Target, a DUF1330 domain-containing protein from Cellvibrionaceae: MSKNNQPAFLLVCGETTGAPMDPEYVKRSAPIAMQTGLMPIAIGEVGNQVEVLEGELPEGVGFVAIEQFPSMDALKEFYHSEQYQSAIPFRKDSFKINFLAAVDGLSQADLEARAKAAAELVE

Starting antibody Fv, VH and VL: VH: QVQLVESGAEVKKPGSSVKVSCKASGGTYAYFAISWVRQAPGQGPEWMGGINRNQDETKYAPKFQGRVTITADDFAGTVYMELSSLRSEDTAMYYCAKIFGYLNISPLAVWGKGTTVTVSS VL: QSVLTQPPSVSAAPGQKVTISCSGSSSITGSLSVSWYQQLPGTAPKLLIYDNIFRASGIPDRFSGSKSGTSATLGITGLQTGDEADYYCGTLESRNSLVWVFGGGTKLTVL

Folding the sequences together gives this model.
Amino acid sequence: MSKNNQPAFLLVCGETTGAPMDPEYVKRSAPIAMQTGLMPIAIGEVGNQVEVLEGELPEGVGFVAIEQFPSMDALKEFYHSEQYQSAIPFRKDSFKINFLAAVDGLSQADLEARAKAAAELVE
Amino acid sequence: QVQLVESGAEVKKPGSSVKVSCKASGGTYAYFAISWVRQAPGQGPEWMGGINRNQDETKYAPKFQGRVTITADDFAGTVYMELSSLRSEDTAMYYCAKIFGYLNISPLAVWGKGTTVTVSS
Amino acid sequence: QSVLTQPPSVSAAPGQKVTISCSGSSSITGSLSVSWYQQLPGTAPKLLIYDNIFRASGIPDRFSGSKSGTSATLGITGLQTGDEADYYCGTLESRNSLVWVFGGGTKLTVL
């Protein structure tokens, strides 16, 4: 597991079924989402807020989202919690997940190193 | 845990401006969805405006349109609220508050302690 | 135009129950996701209830929320003197908006 000193991001690609969101999913998932510090930073429907510039999304993808957590441990606490796991059956009527992926964020040191490397390529 | 800290109390003269900062901690993007709410003595809270960096959107209450400016410094992880043309009626406690956005739910989940702005001649 | 209306005050004895109502205009009532805030004297507001019925983390179960038709209700049972505070309901003006509206507030006195 990565260290808890940098943010982590949950990448979501999914399809809606057209069914309304089950209130039981919200009831079970919202408290742990709030407790673990989930913050949506991008949410978009394909064809509106999401423009495919190159390549293809998985077939059927209707939305893409990026959720930030304060750390990878917080992200994994959210996902693996009994609270969230108990919500998943109530999500499935409304959403089909194409993928759900956890990604480590870059530290400040990582960002500075990337900026230095980019500057050297230009010079 | 997200925490919000406003800058210190200020005393201002009528006609001047004030700029209050709100430093968010507890996550790199913790400042992305912040509202400003004020509360005059003996009054209820009054929403002034807010910023959503996810959607590159800033909104202001009609009462404050033209006098309030809300900005963010992404490097410092800080949101600022500037109120110009101050009057005695602007004397109040000023709060920043974090919008917790999850699905279709958006409460003001975390509040700073607030900071006092006093406008006196 | 004010969107949310609350009674200006309520009171009850320790150990009793009170309810505080919050009514919206008919133009926004079908979409309301109401949250409730407690403001103890000299402190910042604190989230009690979100999305009409869910308690925020750390809020005891004697605080409850409900919604019926165009009204939301905060219920407080087992009143304690420490519950003496101002209570505000709040909501976003629309789903895709940052624009917040608050009720005028209700002062709870515990006698």
């Amino acid at each position: 597991m990565s260290k808890n000193n940098q943010p982590a991001f949950l990448l979501v690609c999914g399809e809606t079924t057209g069914a309304p969101m089950d209130p039981e999913y919200v009831k079970r998932s919202a408290p742990i989402a709030m407790q673990t510090g989930l913050m949506p930073i991008a949410i978009g429907e394909v064809g509106n807020q999401v423009e495919v510039l190159e390549g293809e999304l998985p077939e059927g993808v209707g939305f893409v989202a990026i959720e930030q957590f304060p750390s990878m441990d917080a992200l994994k606490e959210f996902y693996h919690s009994e609270q969230y796991q108990s919500a998943i059956p109530f999500r499935k009527d409304s959403f089909k997940i194409n993928f759900l992926a956890a990604v480590d964020g870059l530290s400040q040191a990582d960002l500075e190193a990337r900026a230095k490397a980019a500057a050297e390529l230009v010079e | 845990q997200v925490q919000l800290v406003e800058s210190g109390a200020e005393v201002k003269k009528p006609g001047s401006s004030v700029k209050v900062s709100c430093k968010a901690s507890g996550g790199t993007y913790a400042y992305f969805a912040i509202s400003w709410v004020r509360q005059a003595p003996g009054q209820g809270p009054e929403w002034m405006g807010g910023i959503n960096r996810n959607q590159d959107e800033t909104k202001y209450a009609p009462k404050f349109q033209g006098r309030v400016t809300i900005t963010a410094d992404d490097f410092a992880g800080t949101v600022y609220m500037e109120l110009s043309s101050l009057r005695s009626e602007d004397t109040a406690m000023y709060y920043c508050a974090k919008i917790f956005g999850y699905l279709n739910i958006s409460p003001l989940a975390v509040w700073g302690k607030g900071t006092t702005v006093t406008v006196s001649s | 135009q004010s969107v949310l209306t609350q009674p200006p005050s309520v009171s009850a004895a320790p150990g009793q129950k009170v309810t505080i109502s919050c009514s919206g205009s008919s133009s926004i009532t079908g979409s309301l996701s109401v949250s409730w805030y407690q403001q103890l004297p000299g402190t910042a507001p604190k989230l009690l209830i979100y999305d009409n019925i869910f308690r925020a983390s750390g809020i005891p179960d004697r605080f409850s929320g409900s919604k019926s038709g165009t009204s939301a209700t905060l219920g407080i049972t087992g009143l304690q003197t420490g519950d003496e505070a101002d209570y505000y309901c709040g909501t976003l003006e629309s789903r895709n908006s940052l624009v917040w509206v608050f009720g005028g507030g209700t002062k709870l006195t515990v006698l």

The site centred on the target's helical stretch from Tyr25 to Gln35 and the strand from Leu38 to Ile41, with Pro7, Met21 and Gln68 also contributing. Numbering is sequential along each chain, and residues labelled VH or VL are the antibody's, while the rest are the target's. All structures were predicted, and every outcome came from comparing modelled interfaces, with nothing measured.

Round 1 applied VH T28A + A109D, in CDR-H1 and CDR-H3. The starting Fv could not be placed reliably, so neither old residue had known contacts. The pair ranked better and became the incumbent, the best design so far. VH Ala28 rested against Pro7, and VH Asp109 grazed Met34. A methyl group suits a proline ring, but the two edits' contributions could not be separated.

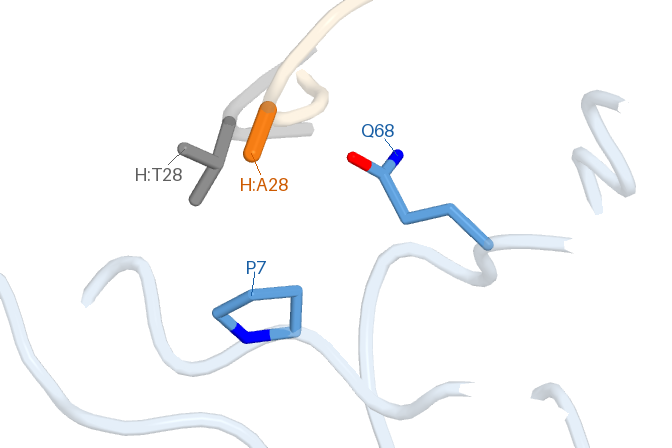
VH T28A near target Pro7 and Gln68, with the old side chain gray, the new one orange and target residues blue. In every panel, a dashed line is a polar contact in that particular model; the text follows the consensus of the predictions, so the two can differ.

Round 2 tried VL I28L, at a CDR-L1 isoleucine with no consistent target contact. Computed binding was essentially unchanged, and the edit was dropped. The leucine also stayed clear of the target, which probably explains the indifference.

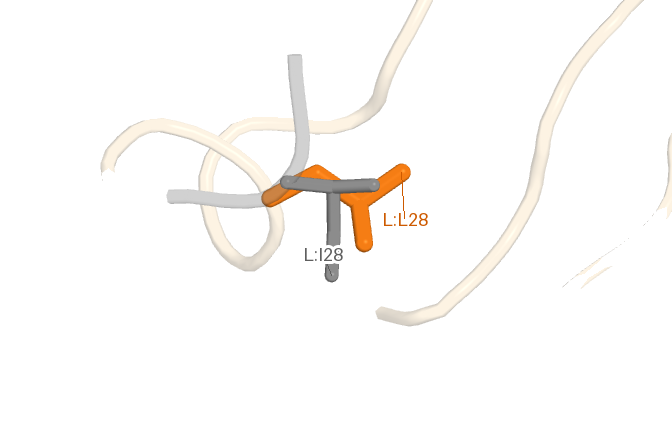
VL I28L, with the old binder overlaid on the new pose and no target residue close enough to show.

In round 3 the edit was VH L103F, where the CDR-H3 leucine lay against Tyr25 and Val26. The modelled interaction got stronger, and the edit was kept. Phenylalanine held both contacts and reached Met21 as well, while VH Phe32 picked up Met39 and VH Tyr102 picked up Val26. The broader ring probably covered this hydrophobic patch more fully.

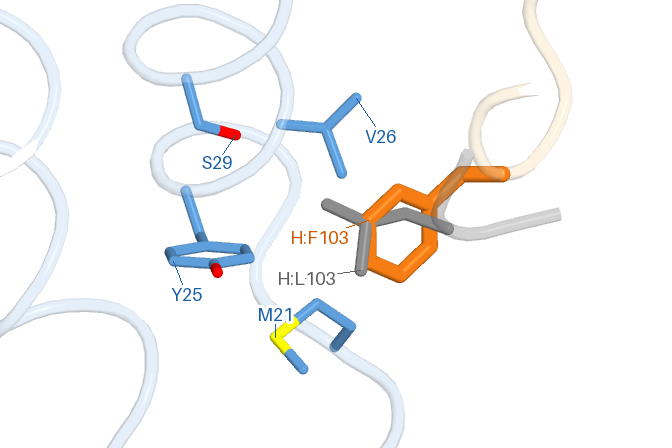
VH L103F with target Met21, Tyr25, Val26 and Ser29.

Round 4 made VH G101R, at a CDR-H3 glycine that only brushed Pro40. It scored above the incumbent and replaced it. The arginine's contact with Pro40 was just as faint, and VL Leu47 lost Met34, so the contacts did not explain the gain. Replacing glycine may have restricted the loop's flexibility.

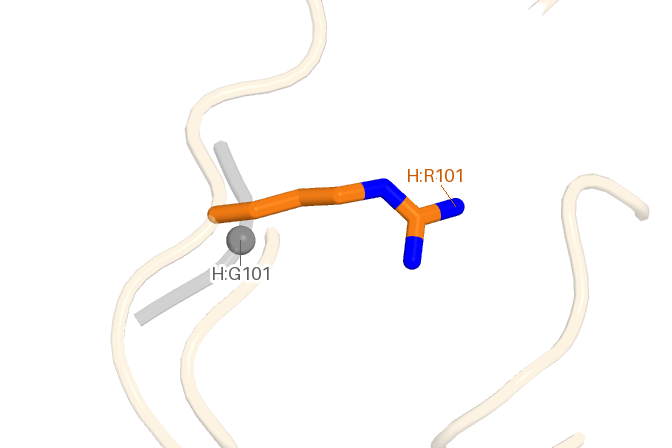
VH G101R, with no target residue near enough to draw.

Round 5 combined VH Q55R + N104Y with VL F54I. Neither VH residue had been steadily engaged, while VL Phe54 in CDR-L2 leaned on Lys27. The variant ranked about level and was set aside. In a shifted pose, VH Arg55 stayed unengaged, VH Tyr104 met Val26, and VL Ile54 touched Lys27 and Pro31. VH Tyr29 gained Ile41 but VH Phe32 lost Met39, so gains and losses may have cancelled.

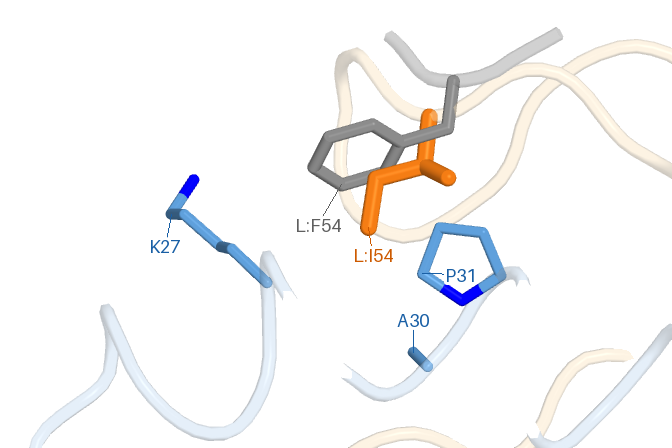
VL F54I beside target Lys27, Ala30 and Pro31.

Round 6 brought VH Y29N + F103S with VL Y50F. VH Tyr29 had rested on Pro7, VH Phe103 on Met21, Tyr25 and Val26, and the framework residue VL Tyr50 on Met34. Computed binding went down. The pose moved, with VH Asn29 contacting Met39 and hydrogen bonding to Gln68, and VL Phe50 covering Ala30 and Met34. VH Ser103 only skimmed Met21 and Val26, and VH Tyr102 lost Val26. Thinner coverage of that patch was a plausible cost, though no edit was isolated.

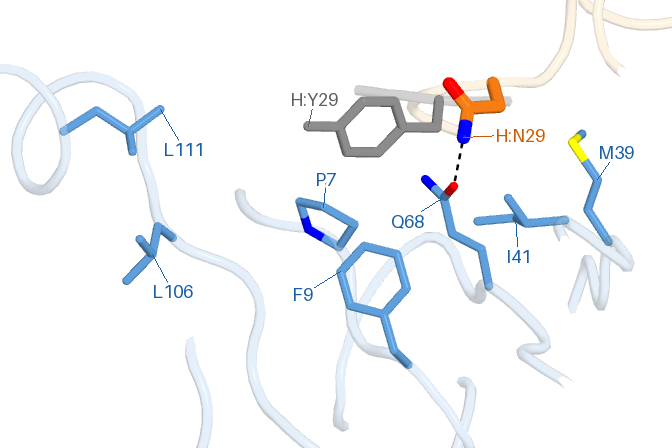
VH Y29N among target Pro7, Phe9, Met39, Ile41 and Gln68.

Round 7 took VH Y29N alone, again replacing the ring that sat on Pro7. It scored much like the incumbent and was not retained. The asparagine lay against Gln68 instead, apparently an even trade. This suggested that the previous drop involved the other edits, or the combination.

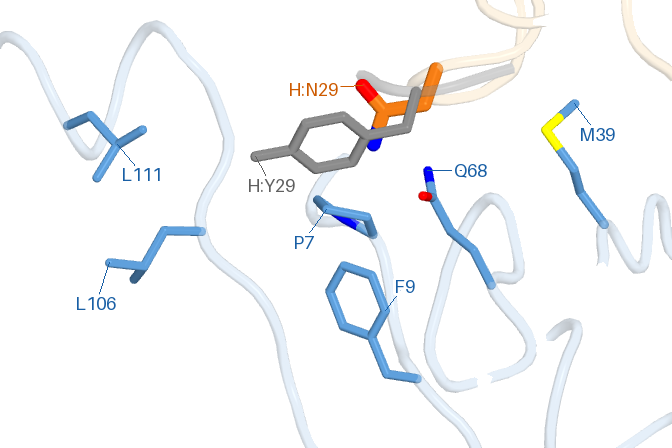
VH Y29N with target Pro7, Phe9, Met39 and Gln68.

Round 8 tested VL L92F, at a CDR-L3 leucine with no lasting hold on the target. The ranking hardly moved, so the incumbent stayed. VH Arg101 settled onto Pro40, but the new phenylalanine found no partner, and its extra hydrophobic surface presumably went unused.

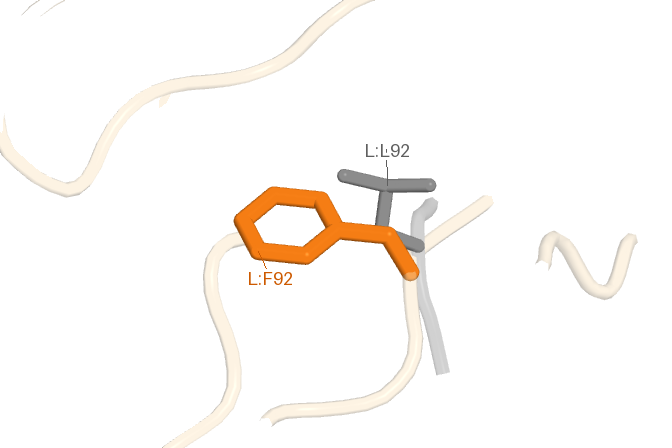
VL L92F, with no target residue within drawing range.

Round 9 made VH A28T + Y31D + F103L. VH Ala28 had touched Pro7, VH Tyr31 nothing consistently, and VH Phe103 the Met21, Tyr25 and Val26 patch. The modelled interaction got much weaker. VH Thr28 let go of Pro7, VH Asp31 lay against Met39, and both VH Leu103 and VH Tyr102 lost Val26. Undoing two earlier edits probably contributed, as might placing a carboxylate against a nonpolar methionine.

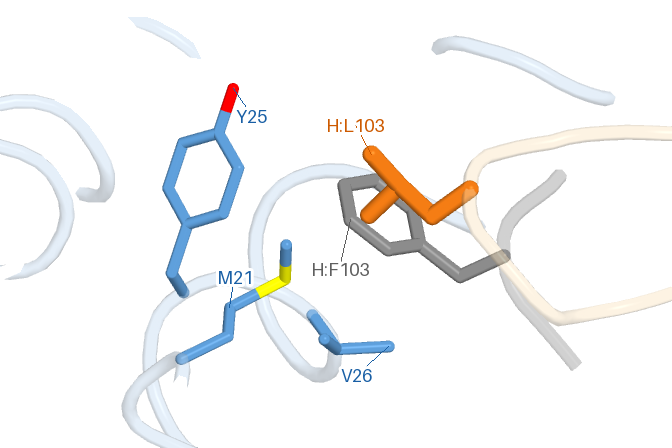
VH F103L against target Met21, Tyr25 and Val26.

Round 10 joined VH A28L to VL Y50R + S57R. VH Ala28 had been on Pro7 and VL Tyr50 on Met34, while VL Ser57 had no regular partner. This ranked far worse, and no reliable pose remained from which to read contacts. Swapping the ring on Met34 for a charged group was one suspect, but any of the edits could have been responsible.

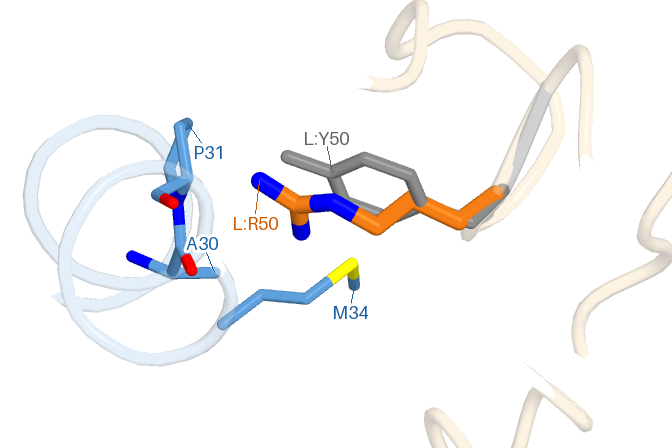
VL Y50R overlaid on the earlier design's pose, near target Ala30, Pro31 and Met34.

Round 11 tried VH A28Y + F32Y + F103S, whose old residues contacted Pro7, Met39 and the patch around Tyr25, respectively. Computed binding stayed about where it was, and none was adopted. VH Tyr28 spread across Pro7, Phe9, Leu106 and Leu111, hydrogen bonding to the Leu106 backbone and, through its own backbone, to Gln68. VH Tyr32 kept Met39, while VH Ser103 held only Val26. The added CDR-H1 contacts may have offset the loss in CDR-H3. The tyrosine's fit also argued against simple crowding by VH Leu28 in round 10.

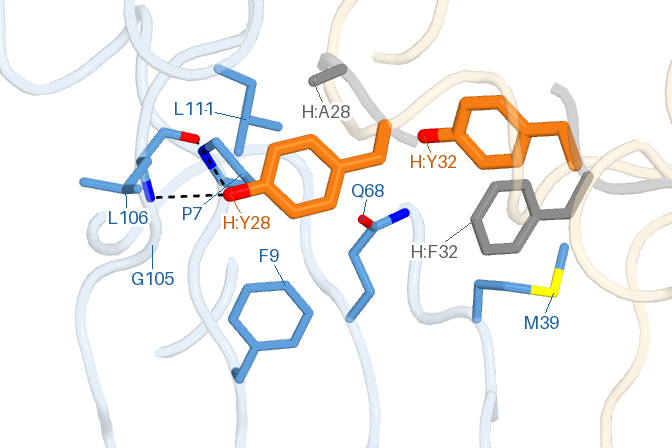
VH A28Y + F32Y with target Pro7, Phe9, Met39, Gln68, Leu106 and Leu111.

Round 12 used VH G26A + F100Y + F103L. VH Gly26 had grazed Pro70, VH Phe100 had covered Ala33 and Met34, and VH Phe103 had its usual patch. The variant scored below the incumbent. In an altered pose, VH Tyr100 hydrogen bonded to the backbones of Ala33, Met34 and Leu38, and VH Leu103 retained the patch contacts. However, VH Ala26 was disengaged, VH Tyr102 lost Val26 and VH Asp109 lost Met34. The new bonds apparently did not make up for the smaller side chain at VH 103 or the rearrangement.

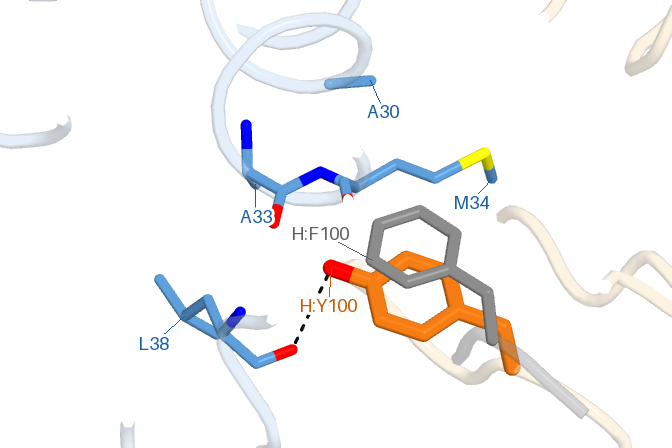
VH F100Y next to target Ala30, Ala33, Met34 and Leu38.

Round 13 applied VH G26D + F100Y + I105R. Besides the glycine near Pro70 and the ring on Ala33 and Met34, this replaced a CDR-H3 isoleucine lightly touching Val26 and Ala30. Computed binding fell sharply, and the Fv could no longer be placed with confidence. Arginine may have been poorly suited to that nonpolar helix face, though the other two edits were at positions also changed in round 12 and could share the blame.

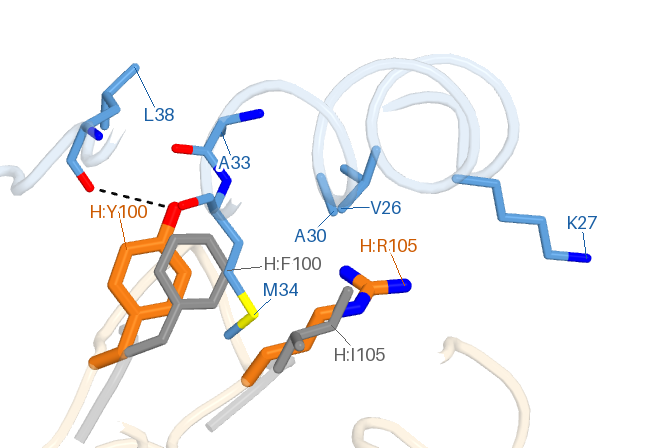
VH F100Y + I105R with target Val26, Lys27, Ala30, Ala33, Met34 and Leu38.

Round 14 made the single edit VH Y31Q, at a CDR-H1 tyrosine without a stable target contact. It ranked worse. The glutamine made only glancing contact with Met39 and Ile41, which did not account for the drop. The ring may have supported the loop's shape, a role the aspartate of round 9 would also have lacked.

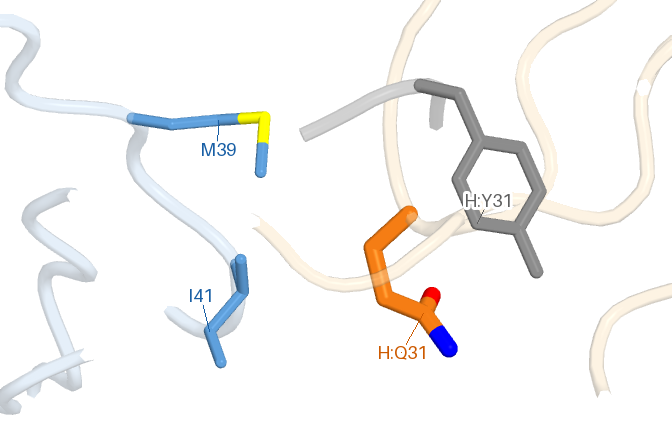
VH Y31Q near target Met39 and Ile41, with the old binder overlaid on the new pose.

Round 15 tested VH Y102M. This CDR-H3 tyrosine lay against Val26, Ser29, Ala30, Ala33 and Leu38, and hydrogen bonded to Ser29. The modelled interaction weakened. Methionine touched Tyr25, Ser29 and Ala30 but gave up the other contacts and the hydrogen bond, and VH Phe103 lost Val26. A flexible hydrophobic chain probably could not replace a rigid ring with a polar tip.

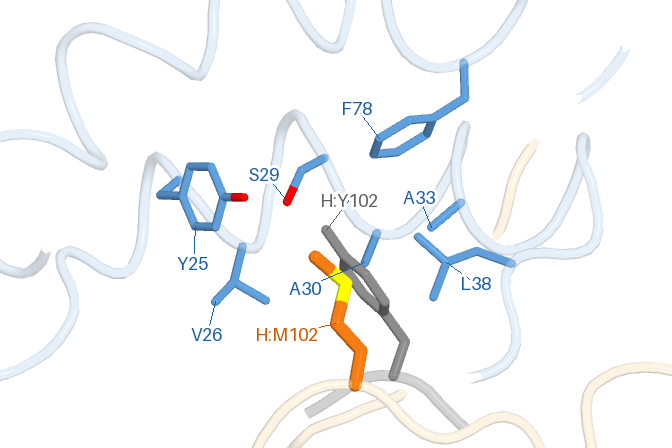
VH Y102M among target Tyr25, Val26, Ser29, Ala30, Ala33 and Leu38.

Round 16 combined VL F54I + A56P + S94G. VL Phe54 had leaned on Lys27, while VL Ala56 in CDR-L2 and VL Ser94 in CDR-L3 had no steady partners. Computed binding went up, making this the new incumbent. The pose shifted, putting VL Ile54 on Lys27 and Pro31, and both VL Pro56 and VL Leu47 on Met34. VL Ser57 hydrogen bonded to Gln35, VL Gly94 stayed unengaged, and VH Asn54 lost Ile41. Closer seating of CDR-L2 along the helix was the likely benefit. No single edit could be credited, and VL F54I had also been part of the level result in round 5.

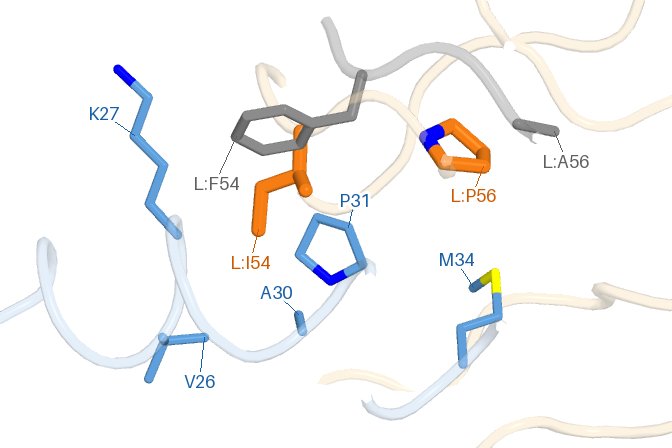
VL F54I + A56P with target Val26, Lys27, Ala30, Pro31 and Met34.

That design was the overall best, carrying VH T28A + G101R + L103F + A109D and VL F54I + A56P + S94G. It ranked far better than the start, with moderate confidence in its predicted interface.

Final Fv: VH: QVQLVESGAEVKKPGSSVKVSCKASGGAYAYFAISWVRQAPGQGPEWMGGINRNQDETKYAPKFQGRVTITADDFAGTVYMELSSLRSEDTAMYYCAKIFRYFNISPLDVWGKGTTVTVSS VL: QSVLTQPPSVSAAPGQKVTISCSGSSSITGSLSVSWYQQLPGTAPKLLIYDNIIRPSGIPDRFSGSKSGTSATLGITGLQTGDEADYYCGTLEGRNSLVWVFGGGTKLTVL

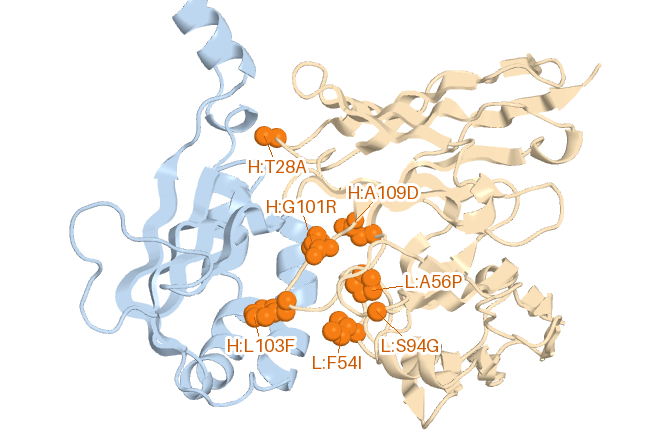
The whole final complex, with the target pale blue, the binder pale orange and side chains that differ from the start as orange spheres.

The predictions favored a binder that covered the target's largely nonpolar helix face with CDR-H3 aromatics. The clearest preferences were tyrosine at VH 102, spanning Val26 to Leu38 and hydrogen bonding to Ser29, and phenylalanine at VH 103, over Met21, Tyr25 and Val26. Arginine beat glycine at VH 101, and tyrosine beat glutamine at VH 31, for reasons the contacts left open.

In the best model, Met34 was surrounded by mostly hydrophobic groups, from VH Phe100 and VL Leu47, Tyr50 and Pro56, with VL Ile54 on nearby Lys27 and Pro31. Further hydrogen bonds ran from VL Ser57 to Gln35, from VH Asn54 to the Pro40 backbone, and from the VH Ala28 backbone to Gln68.

The predictions argued against shrinking VH 102 or 103 and, less firmly because those edits came in groups, against charges at VL 50 or VH 105 facing the helix. Hydrophobic swaps at VL 28 and 92, away from the target, brought no computed benefit.